# Mutating a nanobody against a YCII-related domain protein

The starting design was a 114-residue nanobody, modelled against a YCII-related domain protein from Actinomycetes. Nothing was measured at the bench: all structures and outcomes here came from computational prediction.

Target sequence: MKYLLIMHMDPALWESLAAERQQEVFDGHDTFQEVIRESGEMVVTKALDFPVNTVTVKVRNGAVETAQGPYVPHESFLCGYYVVDVPSKERAVELAALIPDAKLTAVEVREVIHEAGAVV

Starting nanobody: QVQLVESGGGLVQVGGSLRLSCVVSGSIFAIRNVGWYRQAPGKRREMVADISPFGGTKYAGSVKGRFTISRDNAKKTSYLQMNNVKPEDTGVYYCRLASRSSYWGQGTQVTVSS

Here is the predicted structure of the unmutated complex.
Amino acid sequence: MKYLLIMHMDPALWESLAAERQQEVFDGHDTFQEVIRESGEMVVTKALDFPVNTVTVKVRNGAVETAQGPYVPHESFLCGYYVVDVPSKERAVELAALIPDAKLTAVEVREVIHEAGAVV
Amino acid sequence: QVQLVESGGGLVQVGGSLRLSCVVSGSIFAIRNVGWYRQAPGKRREMVADISPFGGTKYAGSVKGRFTISRDNAKKTSYLQMNNVKPEDTGVYYCRLASRSSYWGQGTQVTVSS
């Protein structure tokens, strides 16, 4: 089963951390990636750009409309994710708890219930 | 392969200014802290300045008010502006990209002369 482990960032919280704490977060992500690579559970990870660089697109009456910024503004934002292939939701939750962001903000665990892609 | 290349070092007079650059290969630059460190001969490498992906900065007490760290994510470059330099600022300056194993550049020499 595949799950998204969804990380959110709060810039004010991040900047409030001492440099040692920020380094622990980076170290924890490197350690986490080693764990899921070694277990064979890692599918992919992505980091996303900042909300200020987001373009929201709508189509109304056949016309494309664009706006700067996210569709739902918030103090925290989706900053990245892992896709893991695991035997159960309980395992996905265990992995999410190892991600450093779980101690600062939170990690959402959401099942991939459908996927499609280009043939490789 | 992440590579860091420092430049802009050289000879500078006491009280002068110098700007160092660190160009980073790889998209990981945008999501990591960048640090500047310095090492005088026979001494430990010491942190000088650090900048987060969000632009938050931290400085060693010995350089506060004289040095300014910045970053340009589009150019994957960090800058260290050194103003009012002192003889104690002499050393090899390294940039660092935050990671468990850390990525370091090869360093650039700064020599402060009277």
């Amino acid at each position: 089963m595949k799950y998204l482990l969804i990380m959110h960032m709060d810039p004010a919280l991040w900047e409030s951390l001492a440099a040692e704490r920020q380094q622990e977060v980076f170290d924890g992500h490197d350690t986490f990636q080693e764990v899921i690579r070694e277990s064979g559970e890692m599918v992919v990870t992505k980091a996303l750009d900042f909300p200020v660089n987001t373009v929201t697109v709508k189509v109304r009456n056949g016309a494309v409309e664009t706006a700067q910024g996210p569709y739902v503004p918030h103090e925290s934002f989706l900053c990245g994710y892992y896709v893991v292939d695991v035997p159960s939701k309980e395992r996905a939750v265990e992995l999410a708890a190892l991600i450093p962001d779980a101690k600062l903000t939170a990690v959402e665990v959401r099942e991939v219930i459908h996927e499609a892609g280009a043939v490789v | 392969q992440v590579q860091l290349v420092e430049s802009g070092g050289g000879l500078v007079q006491v009280g002068g200014s110098l700007r160092l650059s660190c160009v980073v290969s790889g998209s990981i630059f945008a999501i990591r802290n960048v640090g500047w460190y310095r090492q005088a001969p026979g001494k430990r490498r010491e942190m000088v300045a650090d900048i987060s992906p969000f632009g938050g900065t931290k400085y060693a007490g010995s350089v506060k008010g004289r040095f300014t760290i910045s970053r340009d994510n589009a150019k994957k470059t960090s800058y260290l502006q050194m103003n009012n330099v002192k003889p104690e600022d002499t050393g090899v300056y390294y940039c660092r990209l935050a990671s468990r194993s850390s990525y370091w550049g090869q360093g650039t020499q700064v020599t402060v002369s009277s």

Residues are numbered sequentially along each chain, without an antibody numbering scheme. The nanobody's CDR1 lay against target Phe26, Gln22, Asp30 and Ala47. CDR2 met the region around target Trp14 and Glu15, while CDR3 ran along the target from Gln23 to Glu34. Every mutation below was in the nanobody.

## Ser52Asp

Ser52 in CDR2 hydrogen-bonded to target Glu15. The mutant ranked far lower than the starting design and had no reliable pose. Aspartate probably replaced a hydrogen-bond donor with a charge that repelled the glutamate.

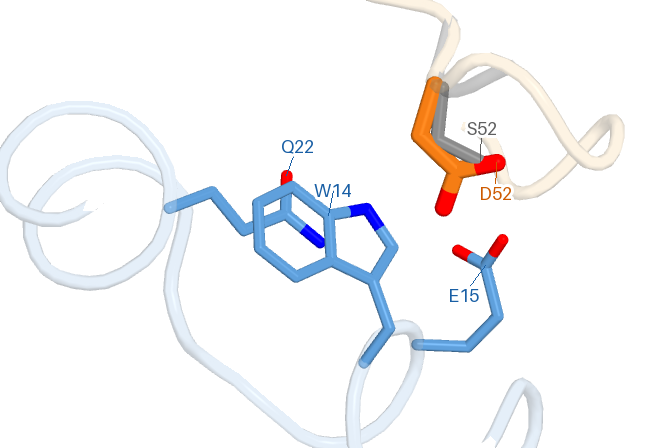
Ser52Asp overlaid on the earlier pose near target Trp14, Glu15 and Gln22, with the old side chain gray, the new one orange and target residues blue. In every panel, a dashed line is a polar contact in that particular model; the text counts only contacts that most of the models share.

## Arg32Asn/Arg100Lys

Arg32 in CDR1 rested on target Phe26 and formed a salt bridge with Asp30. Arg100 in CDR3 engaged target Asp27, Asp30, Thr31 and Glu34. This pair ranked far below the start. The model could not place the mutant confidently, and neither mutation could be blamed individually.

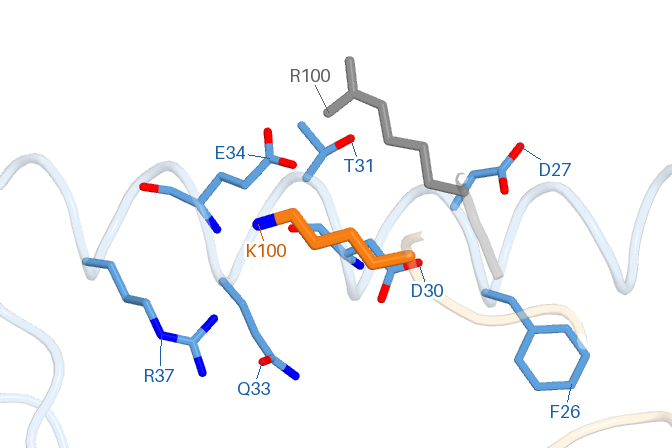
Arg100Lys superposed on the earlier pose, with target Asp27, Asp30, Thr31 and Glu34.

## Gly56Arg/Lys58Met

In CDR2, the Gly56 backbone hydrogen-bonded to target Glu15, and Lys58 to the backbone of target Leu17. The ranking fell steeply, and the docking became uncertain. Arginine may have crowded the close backbone approach, while methionine could not supply lysine's hydrogen bond.

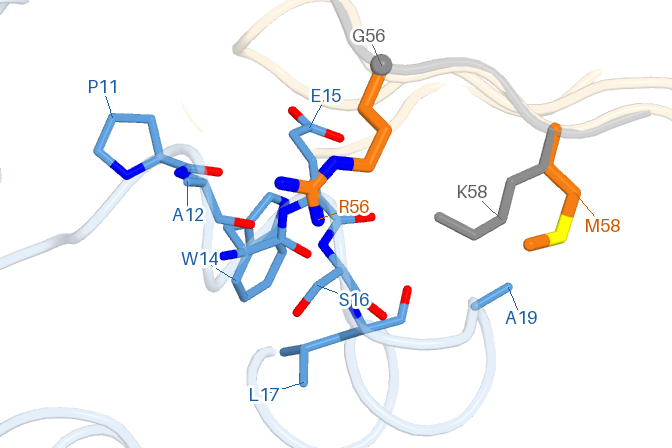
Gly56Arg/Lys58Met laid onto the earlier pose beside target Glu15 and Leu17.

## Lys58Ala

Here Lys58, the partner of target Leu17, was changed alone. The mutant ranked much lower, leaving the start as the best design so far. No dependable pose emerged. Alanine, like methionine, lacks an amino group on its side chain, suggesting that the bond to the target loop mattered.

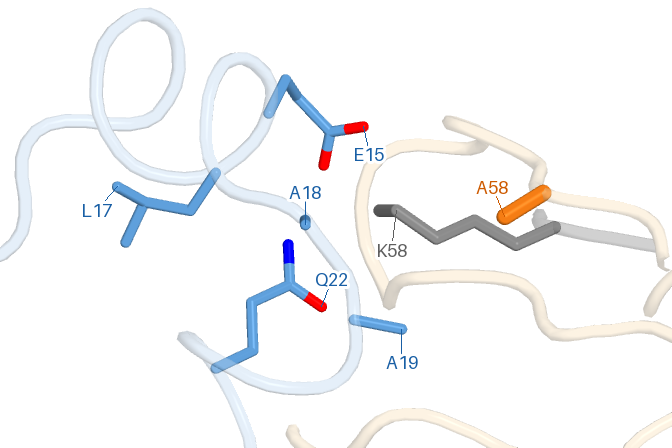
Lys58Ala with target Leu17, Ala18 and Ala19.

## Ala98Phe

Ala98 in CDR3 sat against target Phe26. With phenylalanine, the design ranked lower and lacked a trustworthy pose. A rigid ring may have been hard to accommodate against this helix.

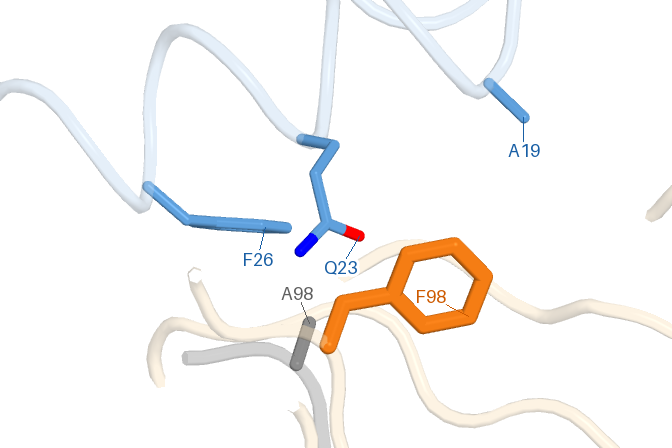
Ala98Phe near target Ala19, Gln23 and Phe26.

## Ala98Met/Ser99Lys

Next to Ala98 and its contact with target Phe26, Ser99 hydrogen-bonded to target Asp30 and, through its backbone, to Gln23. The mutant ranked higher and became the best design so far. Met98 spread across target Gln22, Gln23 and Phe26, while Lys99 kept only the backbone bond. Flexible methionine plausibly fitted where phenylalanine had not, although the two mutations were not separated.

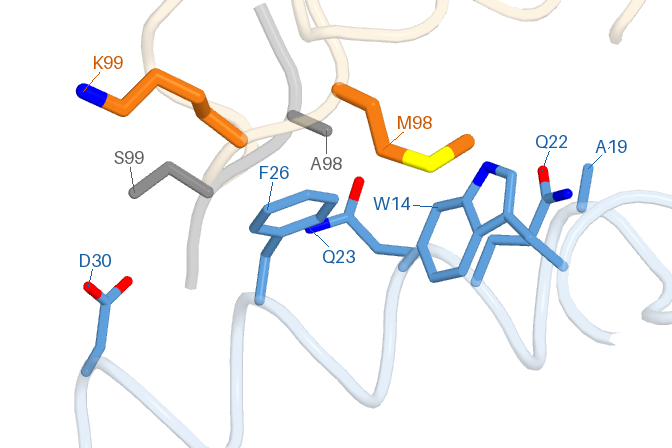
Ala98Met/Ser99Lys with target Gln22, Gln23, Phe26 and Asp30.

## Arg32Ala

By now Arg32 leaned on target Phe26 without its original salt bridge. Alanine ranked higher and was carried forward. It made no consistent target contact, but the interface shifted. Nanobody Asn33 packed against Phe26, and Arg100 left target Asp30 for His29 and Thr45, while Met98 lost Gln22 and Gln23. Removing a long side chain may have let the loops settle differently.

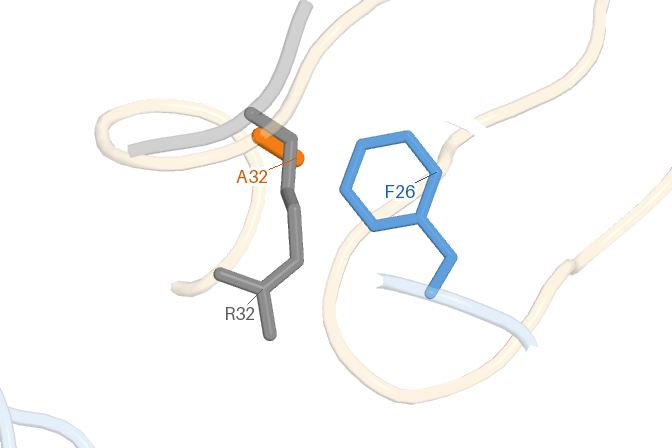
Arg32Ala beside target Phe26.

## Gly56Val

Gly56 still offered its backbone to target Glu15. Valine ranked far below the best design so far and gave no convincing pose. As with the earlier arginine, a side chain here may have obstructed the approach or strained a turn that suited glycine.

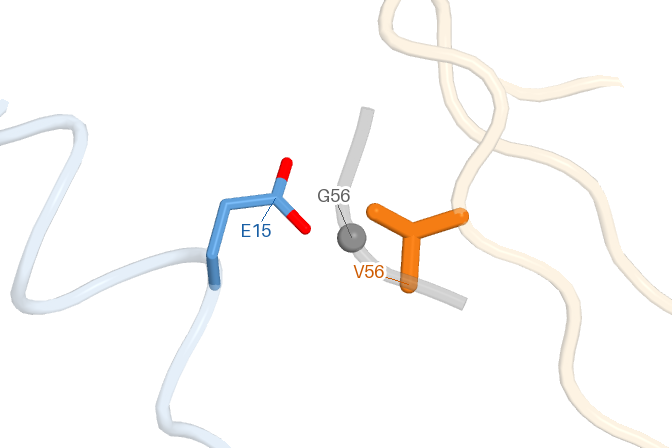
Gly56Val beside target Glu15.

## Arg96Leu

Arg96 in CDR3 hydrogen-bonded to target Gln23. This mutant ranked much lower, and its placement was unreliable. Leucine could not make that bond, though it might also have supported the base of the loop poorly.

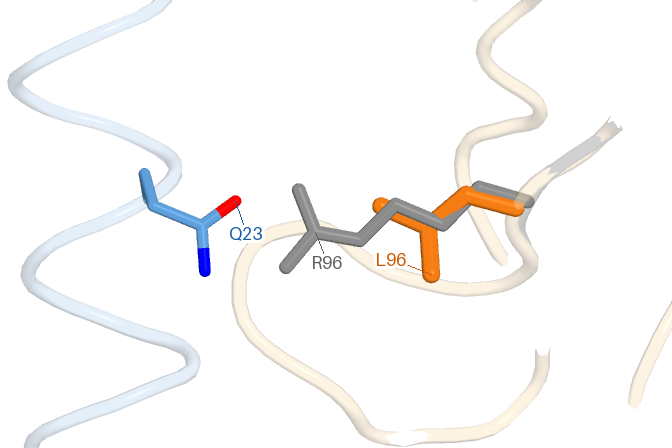
Arg96Leu overlaid on the earlier pose at target Gln23.

## Arg100Gly

Arg100 now lay against target His29 and Ala47, hydrogen-bonding to Thr45 and the Lys46 backbone. The glycine mutant ranked lower and was set aside. Gly100 only grazed target Phe26 and Asp30, suggesting that a side chain was needed to reach the strand.

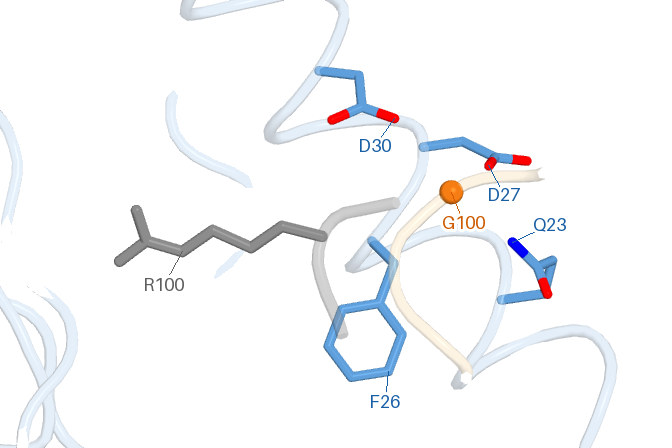
Arg100Gly, with the earlier binder laid onto the new pose, near target Phe26, Asp27 and Asp30.

## Arg96Tyr/Lys99Ser

Arg96 retained its bond to target Gln23, whereas Lys99 only brushed target Met9 and Phe26. Together these mutations ranked higher, giving a new best design so far. Tyr96 had no persistent target contact, and the restored Ser99 scarcely reached Phe26. Elsewhere, nanobody Asn33, Met98 and Arg100 gained packing against target Trp14, Gln23 and Met7, respectively. The bond from Arg96 was therefore dispensable in this combination. The benefit may have come from reshaping CDR3, but could not be assigned to either mutation.

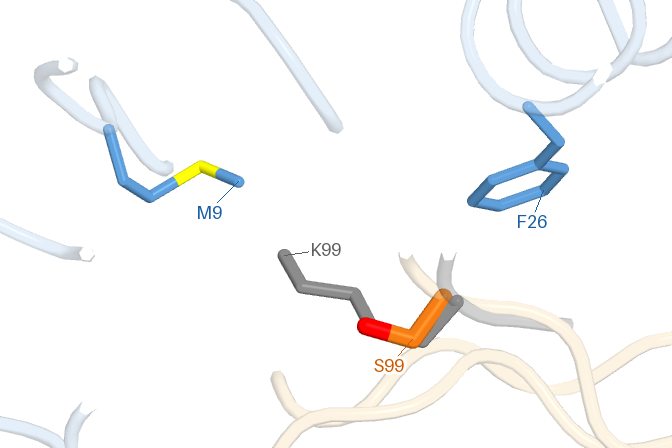
Lys99Ser with target Met9 and Phe26.

## Ser99Asp/Ser102Met

These CDR3 serines made only glancing contact, Ser99 with target Phe26 and Ser102 with target Asp30. Replacing both sent the ranking far lower, with no well-defined pose. Repulsion between the new aspartate and Asp30 was one possible cause, and methionine's bulk another.

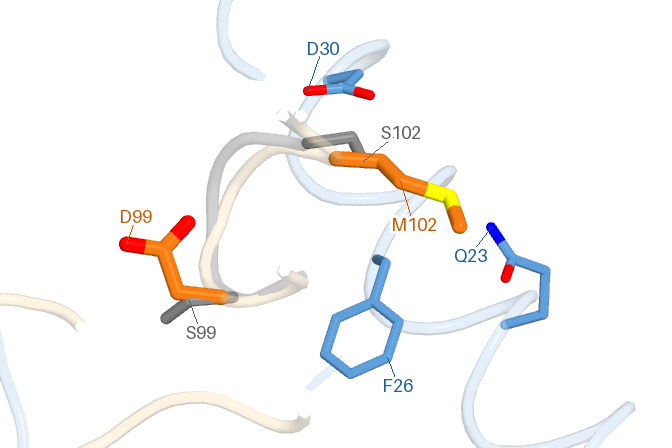
Ser99Asp/Ser102Met superposed on the earlier pose near target Gln23, Phe26 and Asp30.

## Ser101Gly/Ser102Pro

Ser101 and Ser102 both skimmed target Asp30. The mutant ranked far lower than the best design so far. Gly101 remained marginal and Pro102 packed against Asp30, but nanobody Arg100 lost a backbone hydrogen bond to target Gln33. Glycine and proline both alter backbone preferences, so the pair may have distorted CDR3.

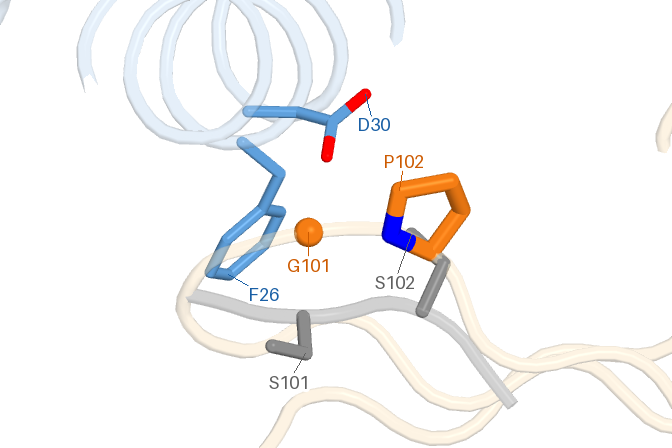
Ser101Gly/Ser102Pro with target Phe26 and Asp30.

## Phe54Met

Phe54 in CDR2 nestled among target Met9, Pro11, Trp14, Glu15, Phe50 and Phe77. Methionine ranked much lower and was not kept. It lost Met9 and Phe77 while retaining the others, and a new hydrogen bond from nanobody Ser102 to target Asp30 did not compensate. The broad ring probably filled this largely hydrophobic pocket better.

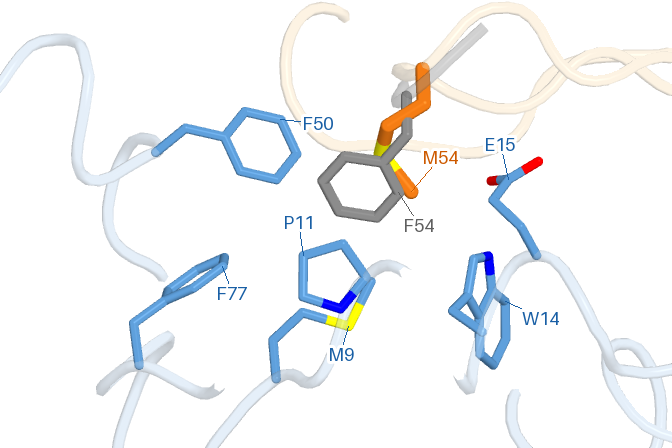
Phe54Met among target Met9, Pro11, Trp14, Glu15, Phe50 and Phe77.

## Arg100Ile

Arg100 packed against target Met7, His29 and Ala47, with hydrogen bonds to Thr45, the Lys46 backbone and, from its own backbone, Gln33. Isoleucine ranked higher and took over as the best design so far. It preserved the Gln33 bond and packed against target Thr45 and Tyr82, while nanobody Ile31 gained contact with target Ala47 and Asp49. Taken with the glycine result, this suggested that the site needed nonpolar bulk more than charge.

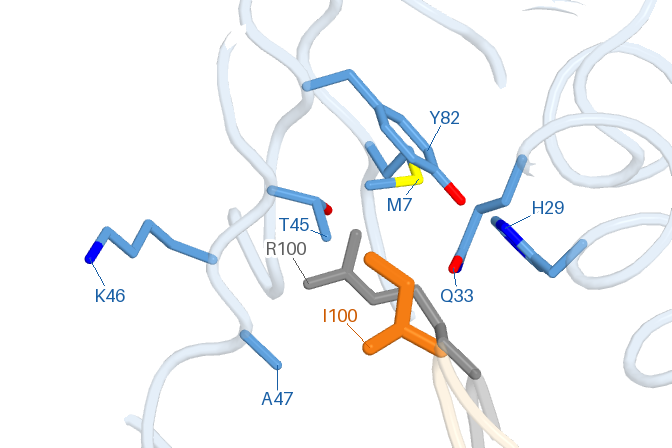
Arg100Ile with target Gln33, Thr45, Ala47 and Tyr82.

## Gly55His

Gly55 in CDR2 lay at the fringe of target Glu15. The mutant ranked about level with the best design so far, which was retained. Histidine made equally little contact, probably leaving its ring mostly exposed to solvent.

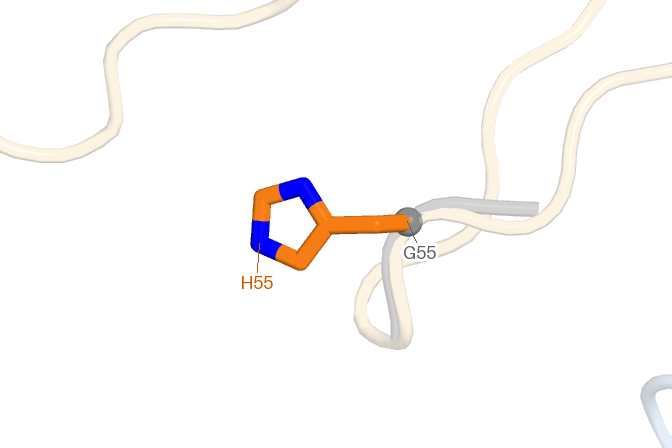
Gly55His, with no target residue close enough to be drawn.

## The final design

The best design overall carried Arg32Ala/Arg96Tyr/Ala98Met/Arg100Ile. It ranked far higher than the start and had a confidently predicted interface.

Final nanobody: QVQLVESGGGLVQVGGSLRLSCVVSGSIFAIANVGWYRQAPGKRREMVADISPFGGTKYAGSVKGRFTISRDNAKKTSYLQMNNVKPEDTGVYYCYLMSISSYWGQGTQVTVSS

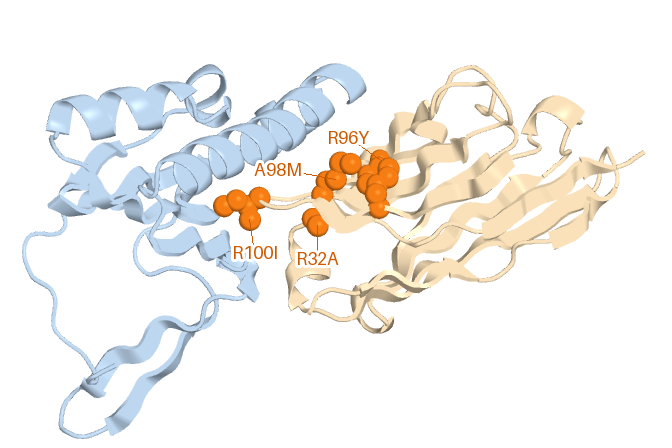
The final complex, with the target pale blue, the nanobody pale orange and side chains that differ from the start as orange spheres.

## What the predictions favor

The predictions favored keeping the nanobody's CDR2 contacts: an aromatic Phe54 in the pocket by target Trp14 and Phe50, a small hydrogen-bond donor at 52 and glycine at 56 for target Glu15, and Lys58 for the Leu17 backbone.

In CDR3, they favored flexible, nonpolar Met98 against target Gln23 and Phe26, and compact, hydrophobic Ile100 against Thr45 and Tyr82, with its backbone bonded to Gln33. A small side chain suited position 32, and tyrosine suited 96 when paired with Ser99. Nanobody Ile31, Asn33, Tyr37 and Pro53 also contacted the target but were never varied.

Changes to avoid were negative charge facing target Glu15, side chains at nanobody position 56, and loss of the Phe54 ring or Lys58 amino group. Leucine at 96, phenylalanine at 98, glycine at 100 and both paired mutations involving Ser102 were also disfavored.